A glutamate in a loop of the Herbaspirillum head-tail joining protein, our target, faced two loops of a nanobody, our binder. Every structure and outcome here was a computer prediction, untested by experiment.

The target read: MKLAEDLTTFFRDFGENAHWQPSTGGQALDVLVIFDNPDDLVLGDQLLVQNTSTIMYVTGSLPGLAEEEVLTINGVQWRVQQPPKAVEDGKLTVAQIIEA

The starting nanobody read: QVQLQESGGGLVQAGGSLRLSCAASGRISSFLGPGWYRQAPGKEREFVATIFGNVITNYADSVKGRFTISRDNAKNTVYLQMNSLKPEDTAVYYCAASSRFIVVDGKLAPGEPYWGQGTQVTVSS

In silico complex, binder last:
Amino acid sequence: MKLAEDLTTFFRDFGENAHWQPSTGGQALDVLVIFDNPDDLVLGDQLLVQNTSTIMYVTGSLPGLAEEEVLTINGVQWRVQQPPKAVEDGKLTVAQIIEA
Amino acid sequence: QVQLQESGGGLVQAGGSLRLSCAASGRISSFLGPGWYRQAPGKEREFVATIFGNVITNYADSVKGRFTISRDNAKNTVYLQMNSLKPEDTAVYYCAASSRFIVVDGKLAPGEPYWGQGTQVTVSS
Repeated sequence: MKLAEDLTTFFRDFGENAHWQPSTGGQALDVLVIFDNPDDLVLGDQLLVQNTSTIMYVTGSLPGLAEEEVLTINGVQWRVQQPPKAVEDGKLTVAQIIEA
Repeated sequence: QVQLQESGGGLVQAGGSLRLSCAASGRISSFLGPGWYRQAPGKEREFVATIFGNVITNYADSVKGRFTISRDNAKNTVYLQMNSLKPEDTAVYYCAASSRFIVVDGKLAPGEPYWGQGTQVTVSS
């Protein structure tokens, strides 16, 4: 039996809302993303301070998202650090973000 | 901390089947993309399968079509169904899980995973 492919359920169960007002104007978007924010793990004698996180979203659900765009997740603004990259044969897209 | 406990290993004849289970302790929301890895004597640990959510599965070429990964979030458990087993599948099988993900060769993988202690699978010819 093939597992059901239901990306909507996956993002509902694990996702967080990302609010994006494109810098070029137009309609703001609210899209569920998987938000991988660094743990509180300490390496050596200090926390590696990284305001860098990764988001994963369904490819095409944030059309035109690009480097330097700003998203709001859980009330915090995040800036896209580099061009988003397609993964999983183009089904999903990932982007690195840093607190703006 | 997450603790992982594998079970279901054992001795089986070639062509046979086994089902491995990996029970996790800790918060279920921490298991975004668990997976299975294996290590045969004298070899490096190698990727076998991963599942992100219940929908994104990836398999090593050597096991495609024979192995199926699945998860039961209510039981906080990940399974590996192994069919058509071959002597080459003989290894210690490790469960890995993480709340983080990375990208390897365009595919999702667990980032900074926690590992189980392993369960031996031996396939006799």

Numbered sequentially along each chain, with no antibody scheme, that glutamate was target Glu88. Binder Gly106 and Leu108 in CDR3 hydrogen-bonded to it through their backbones, and Asn58 in CDR2 bonded to it too. Elsewhere, binder Arg100 paired with target Asp36, while binder Leu32, Phe101 and Val103 covered hydrophobic surface. This design was our first reference, meaning the best so far, on which each mutant was built.

Val55 to Phe with Asn58 to Tyr rendered the binder less sticky in the prediction. The phenylalanine reached target Leu7 and Phe10, and the tyrosine kept the hydrogen bond to target Glu88. But binder Ile56 left target Leu92, and binder Lys107 lost its salt bridge to target Asp89, so the rings may have displaced their neighbours.

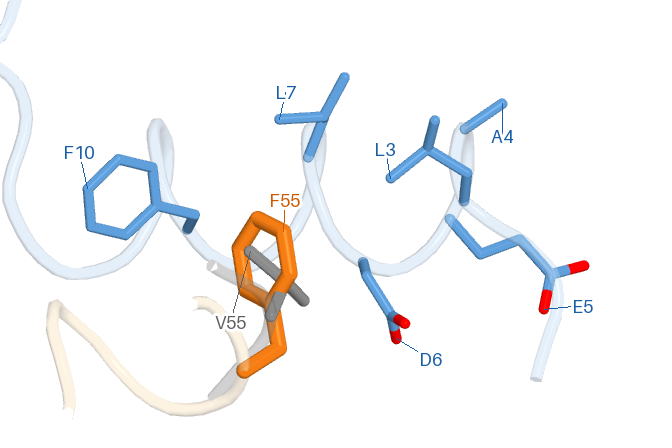
Val55 to Phe is shown with the old side chain gray, the new one orange, and target residues, including Asp6, Leu7 and Phe10, blue. Here and below, any dashes link polar atoms that lie close in one sampled model; the text goes by what most predictions agree on, which may be fewer bonds.

Phe31 to Tyr with Gly106 to Pro greatly weakened predicted affinity, and the binder could not be placed reliably. Phe31 had only grazed target Phe14, whereas Gly106 had bonded backbone to backbone with target Glu88. Proline, rigid and lacking an amide hydrogen, may have been incompatible with that pairing.

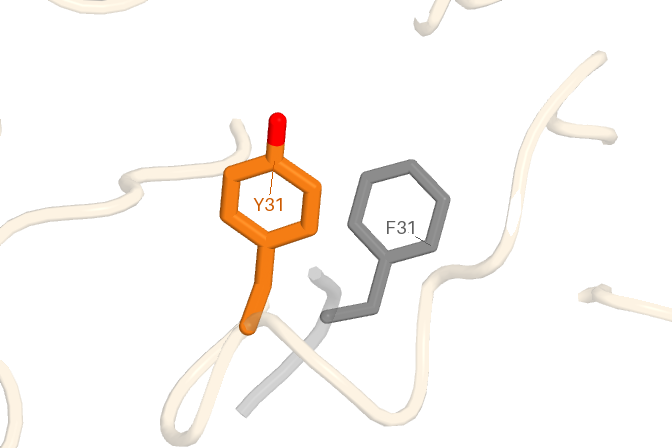
Phe31 to Tyr is laid onto the reference pose, with no target residue near enough to draw.

For Leu32 to Arg with Leu108 to Phe, the computed verdict was a badly impaired binder, with no trustworthy pose. Leu32 had rested on target Phe10, Phe14 and Ile34, an unwelcoming patch for a charge. Leu108 had fitted against target Met56 and Glu88, perhaps too snugly for a ring.

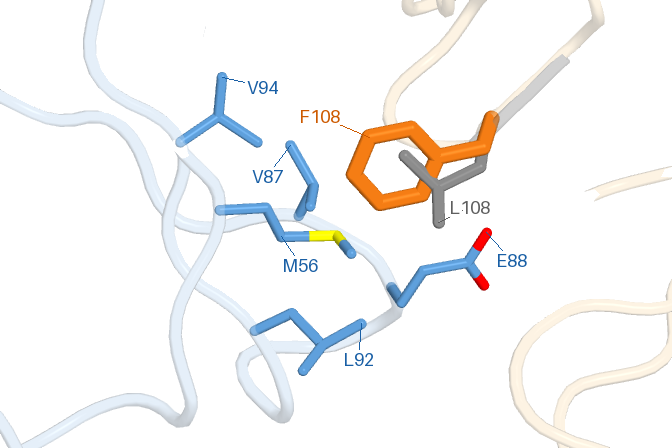
Leu108 to Phe appears among target Met56, Val87, Glu88, Leu92 and Val94.

Ile56 to Glu with Gly106 to His was modelled as destabilizing for binding. The histidine kept the backbone bond, but position 56 traded target Leu7, Glu88 and Leu92 for target Lys2, possibly because a carboxylate suited the old spot poorly. The pose shifted, and although new contacts formed, binder Asn58 and Lys107 lost their hold on the acidic loop.

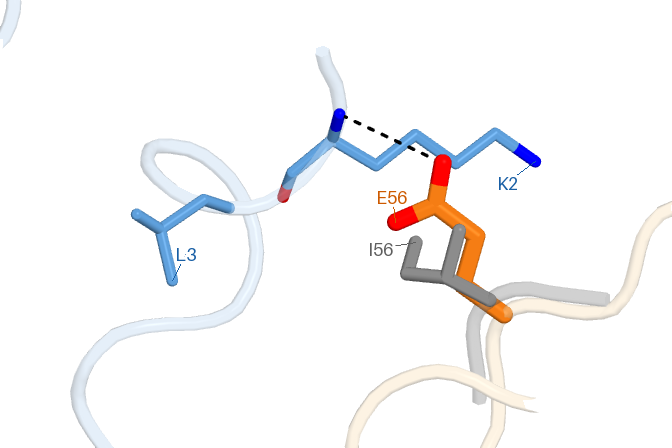
Ile56 to Glu appears beside target Lys2 and Leu3, with the old binder laid onto the new pose.

With Ile56 to Phe and Val103 to Phe, predicted binding moved downward. Both rings kept the old partners, the first adding target Phe10 and the second target Met56, while binder Lys107 stopped leaning on target Glu88. That small loss did not readily explain the decline.

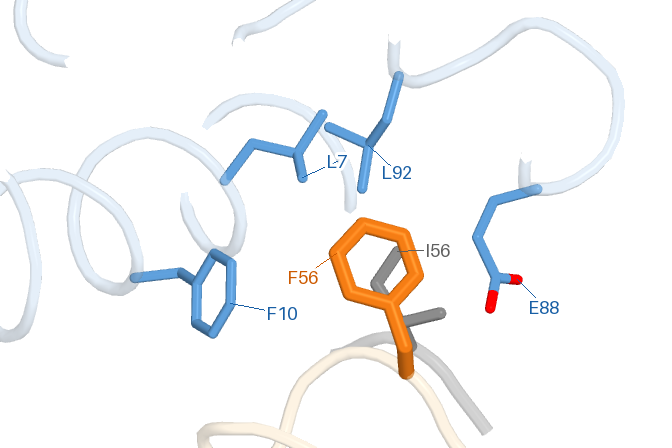
Ile56 to Phe is shown with target Leu7, Phe10, Glu88 and Leu92.

The mutant carrying Gly53 to Leu and Leu108 to Arg was expected to bind far more weakly than the reference. No dependable pose emerged. Gly53 had skimmed target Phe10 and Phe14, where leucine may have lacked room, and arginine would have brought a charge against hydrophobic target Met56.

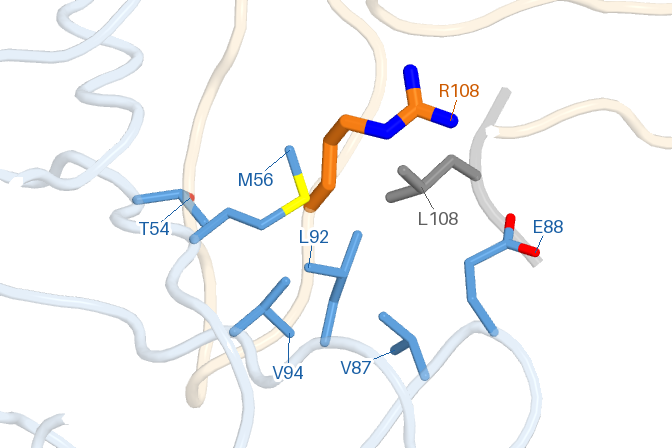
Leu108 to Arg is laid onto the reference pose near target Met56, Glu88 and Leu92.

Gly53 to Val with Phe101 to Tyr made the modelled binder less sticky. The valine gained packing on target Leu7 and Phe10, and the tyrosine hydrogen-bonded to target Thr54 but lacked the old backbone bond to target Asp36. Binder Leu32 also left target Phe14, and binder Asn58 released target Glu88, losses that perhaps outweighed the gains.

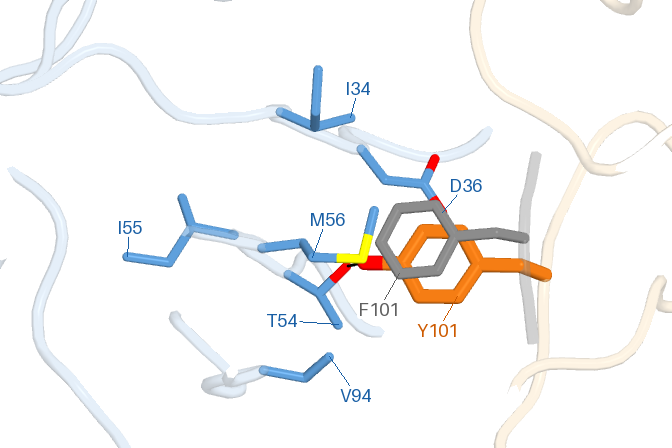
Phe101 to Tyr appears with target Asp36, Thr54, Met56 and Val94.

Phe31 to Ser with Val55 to Asn sharply reduced computed affinity and left the binder's placement uncertain. Val55 had lain against target Glu5 and Asp6, and Phe31 near target Phe14. Making both polar may have removed useful hydrophobic surface.

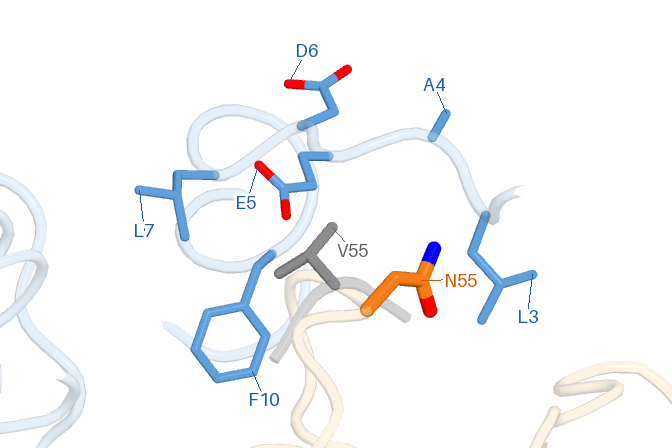
Val55 to Asn is laid onto the reference pose near target Glu5, Asp6, Leu7 and Phe10.

For Lys107 to Arg with Pro110 to Met, the predicted verdict was an improved binder. The lysine had touched target Glu88 but formed a salt bridge only with Asp89; arginine, with its broad guanidinium group, bridged both. Position 110 made no lasting target contact before or after, so arginine seemed the likelier cause, though it was not tested alone. Both mutations entered the reference.

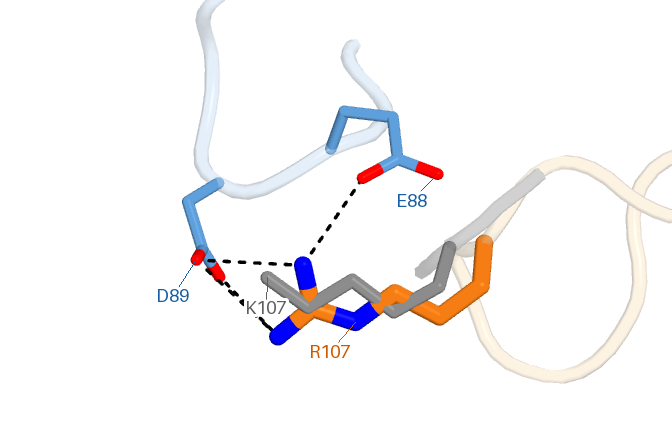
Lys107 to Arg is shown with target Glu88 and Asp89.

Ser29 to Met with Leu108 to Met was computed to be strongly destabilizing for binding. Position 29 lost a faint touch on target Phe14. Met108 kept target Met56 and the backbone bond to target Glu88, but no longer nestled against that glutamate. Leucine's branched shape may have mattered, although these changes hardly explained so large a drop.

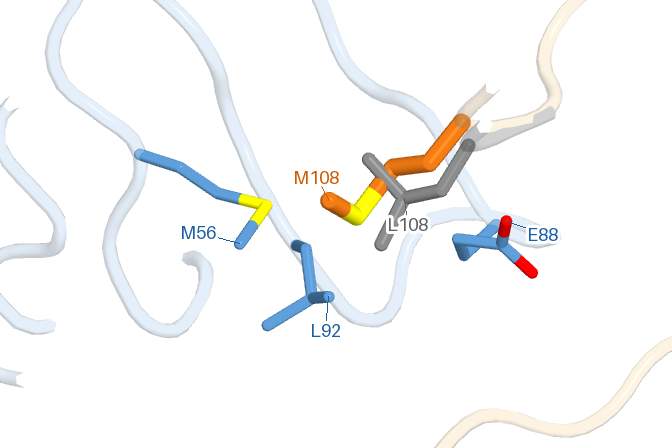
Leu108 to Met appears beside target Met56, Glu88 and Leu92.

Phe31 to Leu with Arg100 to His sent predicted binding downward. The histidine still lay against target Asp36 and Pro38, but a hydrogen bond replaced the salt bridge, plausibly a poor trade opposite an acid. Leu31 made no lasting contact, and binder Phe101 exchanged packing on target Ile34 for a backbone bond to Asp36.

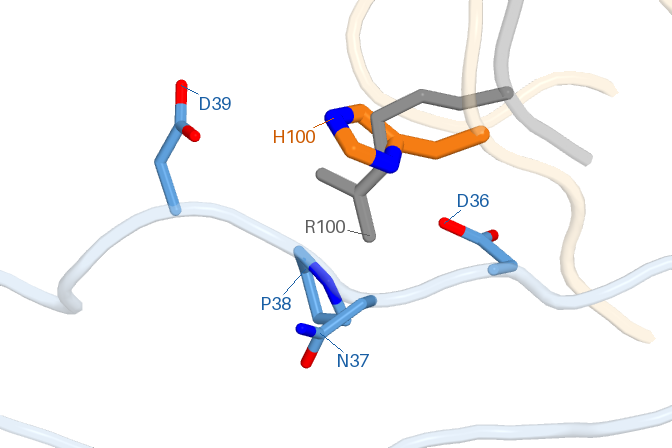
Arg100 to His is shown with target Asp36, Asn37, Pro38 and Asp39.

With Ile56 to Tyr and Arg107 to Asn, the nanobody was predicted to bind much more weakly than the reference. The pose moved, taking position 56 from target Glu88 and Leu92 to target Leu3. Neutral Asn107 merely brushed Glu88, and binder Asn58 lost its hydrogen bond. Added bulk and lost salt bridges could both have contributed.

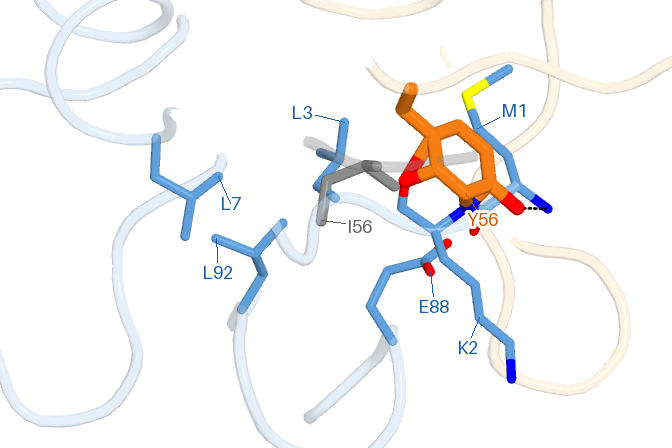
Ile56 to Tyr appears with target Leu3, Leu7, Glu88 and Leu92.

Asn58 to Arg with Phe101 to Arg left the modelled binder far less sticky, without a credible pose. Asn58 had bonded to target Glu88, and Phe101 had covered target Ile34, Asp36, Thr54 and Met56. Despite the nearby acid, arginine probably made a poor cover for that largely nonpolar surface.

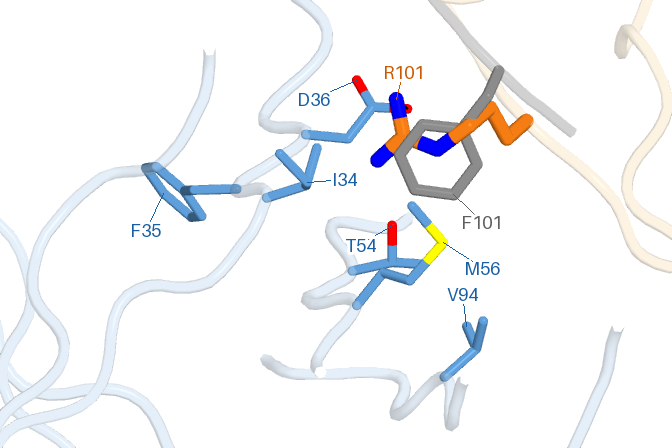
Phe101 to Arg is shown among target Ile34, Asp36, Thr54 and Met56.

Phe101 to Met with Arg107 to His cut expected affinity severely. The methionine scarcely reached target Asp36, abandoning the ring's broad footprint, and the histidine offered target Glu88 packing and a hydrogen bond in place of the salt bridges. Binder Val103 also slipped off target Val94, suggesting a wider loosening of CDR3.

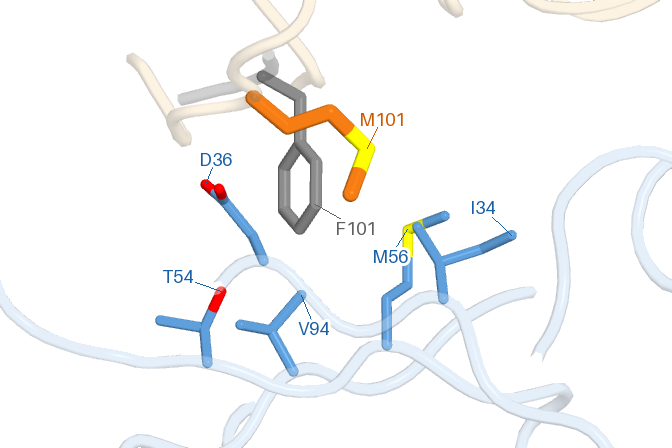
Phe101 to Met appears with target Ile34, Asp36, Thr54, Met56 and Val94.

Phe31 to Tyr with Arg107 back to Lys gave a binder predicted to be impaired. The tyrosine grazed target Phe14 as phenylalanine had, and this time lysine bridged both target Glu88 and Asp89, as arginine had. The contacts left the decline unexplained.

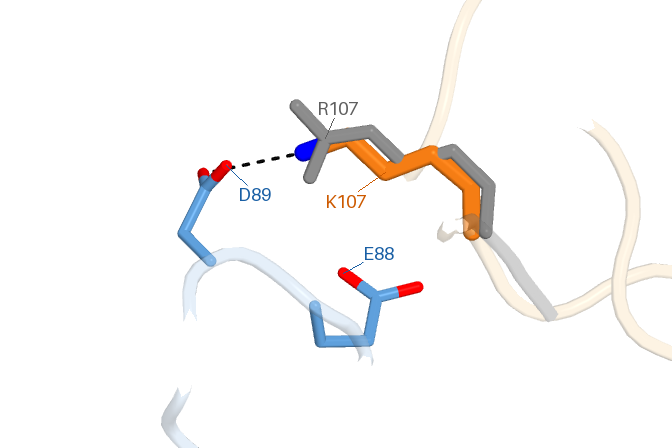
Arg107 to Lys is shown beside target Glu88 and Asp89.

Gly53 to Ala with Asn58 to Met was modelled as highly destabilizing for binding. The alanine settled on target Phe10, but binder Phe52 lost that same partner. The methionine gave up the hydrogen bond to target Glu88, and added hydrophobic contacts elsewhere apparently did not compensate.

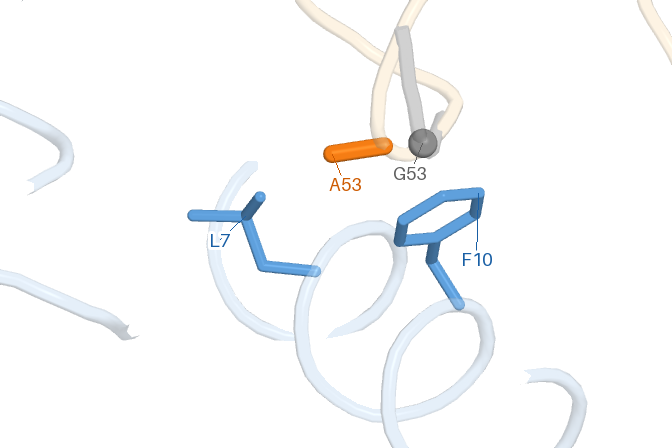
Gly53 to Ala appears near target Leu7 and Phe10, with the old binder laid onto the new pose.

With Pro34 to Ala and Gly106 to Asp, predicted binding moved upward. The aspartate preserved the backbone bond to target Glu88 and added a salt bridge to target Lys85, while binder Arg107 now also leaned on Glu88. The new charge pair was a plausible cause, though binder position 34, without steady target contact either way, might have acted indirectly. Both mutations were kept.

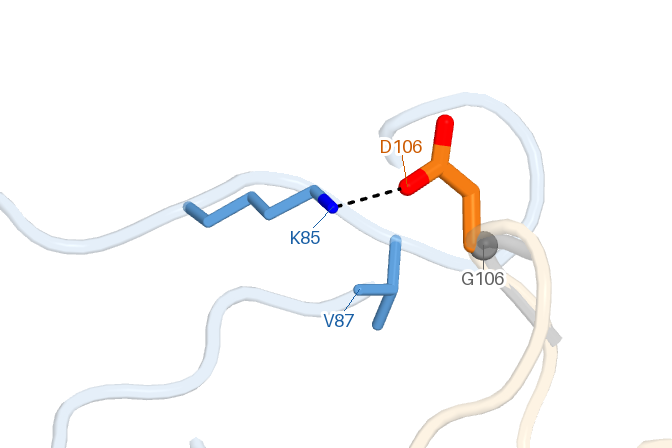
Gly106 to Asp is shown with target Lys85 and Val87.

That mutant was the best overall, carrying Pro34 to Ala, Gly106 to Asp, Lys107 to Arg and Pro110 to Met. It was predicted to bind far better than the start, with a confidently modelled interface.

Its sequence read: QVQLQESGGGLVQAGGSLRLSCAASGRISSFLGAGWYRQAPGKEREFVATIFGNVITNYADSVKGRFTISRDNAKNTVYLQMNSLKPEDTAVYYCAASSRFIVVDDRLAMGEPYWGQGTQVTVSS

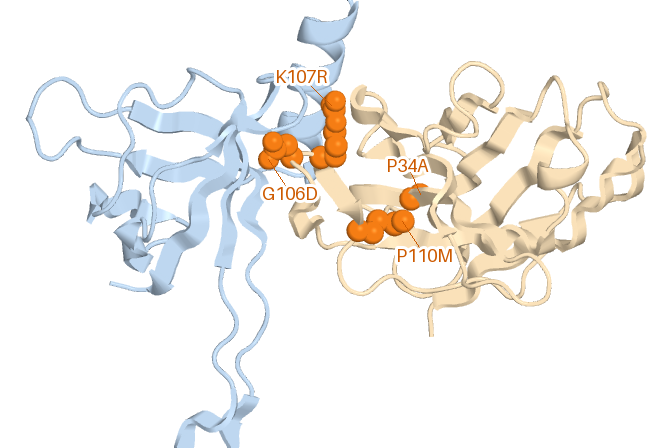
The whole final complex shows the target pale blue, the binder pale orange, and side chains changed from the start as orange spheres.

So what did this target want? The predictions favored matching charges: binder Asp106 for target Lys85, binder Arg107 for target Glu88 and Asp89, and binder Arg100 for target Asp36. They also favored keeping the hydrogen bonds to Glu88 from binder Asn58 and the backbone at 106 and 108. Hydrophobic binder residues carried the rest, with Phe101, Val103 and Leu108 on the target's strands, Ile56 on target Leu92, and Leu32, Phe52 and Val55 around target Phe10.

Because mutations came in pairs, the warnings remained inferences. The predictions disfavored mutants with charges at hydrophobic positions, proline at 106, no firm positive charge at 100 or 107, substitutes at 31, 101 or 108, or larger side chains at 53, 55, 56 and 58. They leaned toward adding complementary charge while leaving the existing fit intact.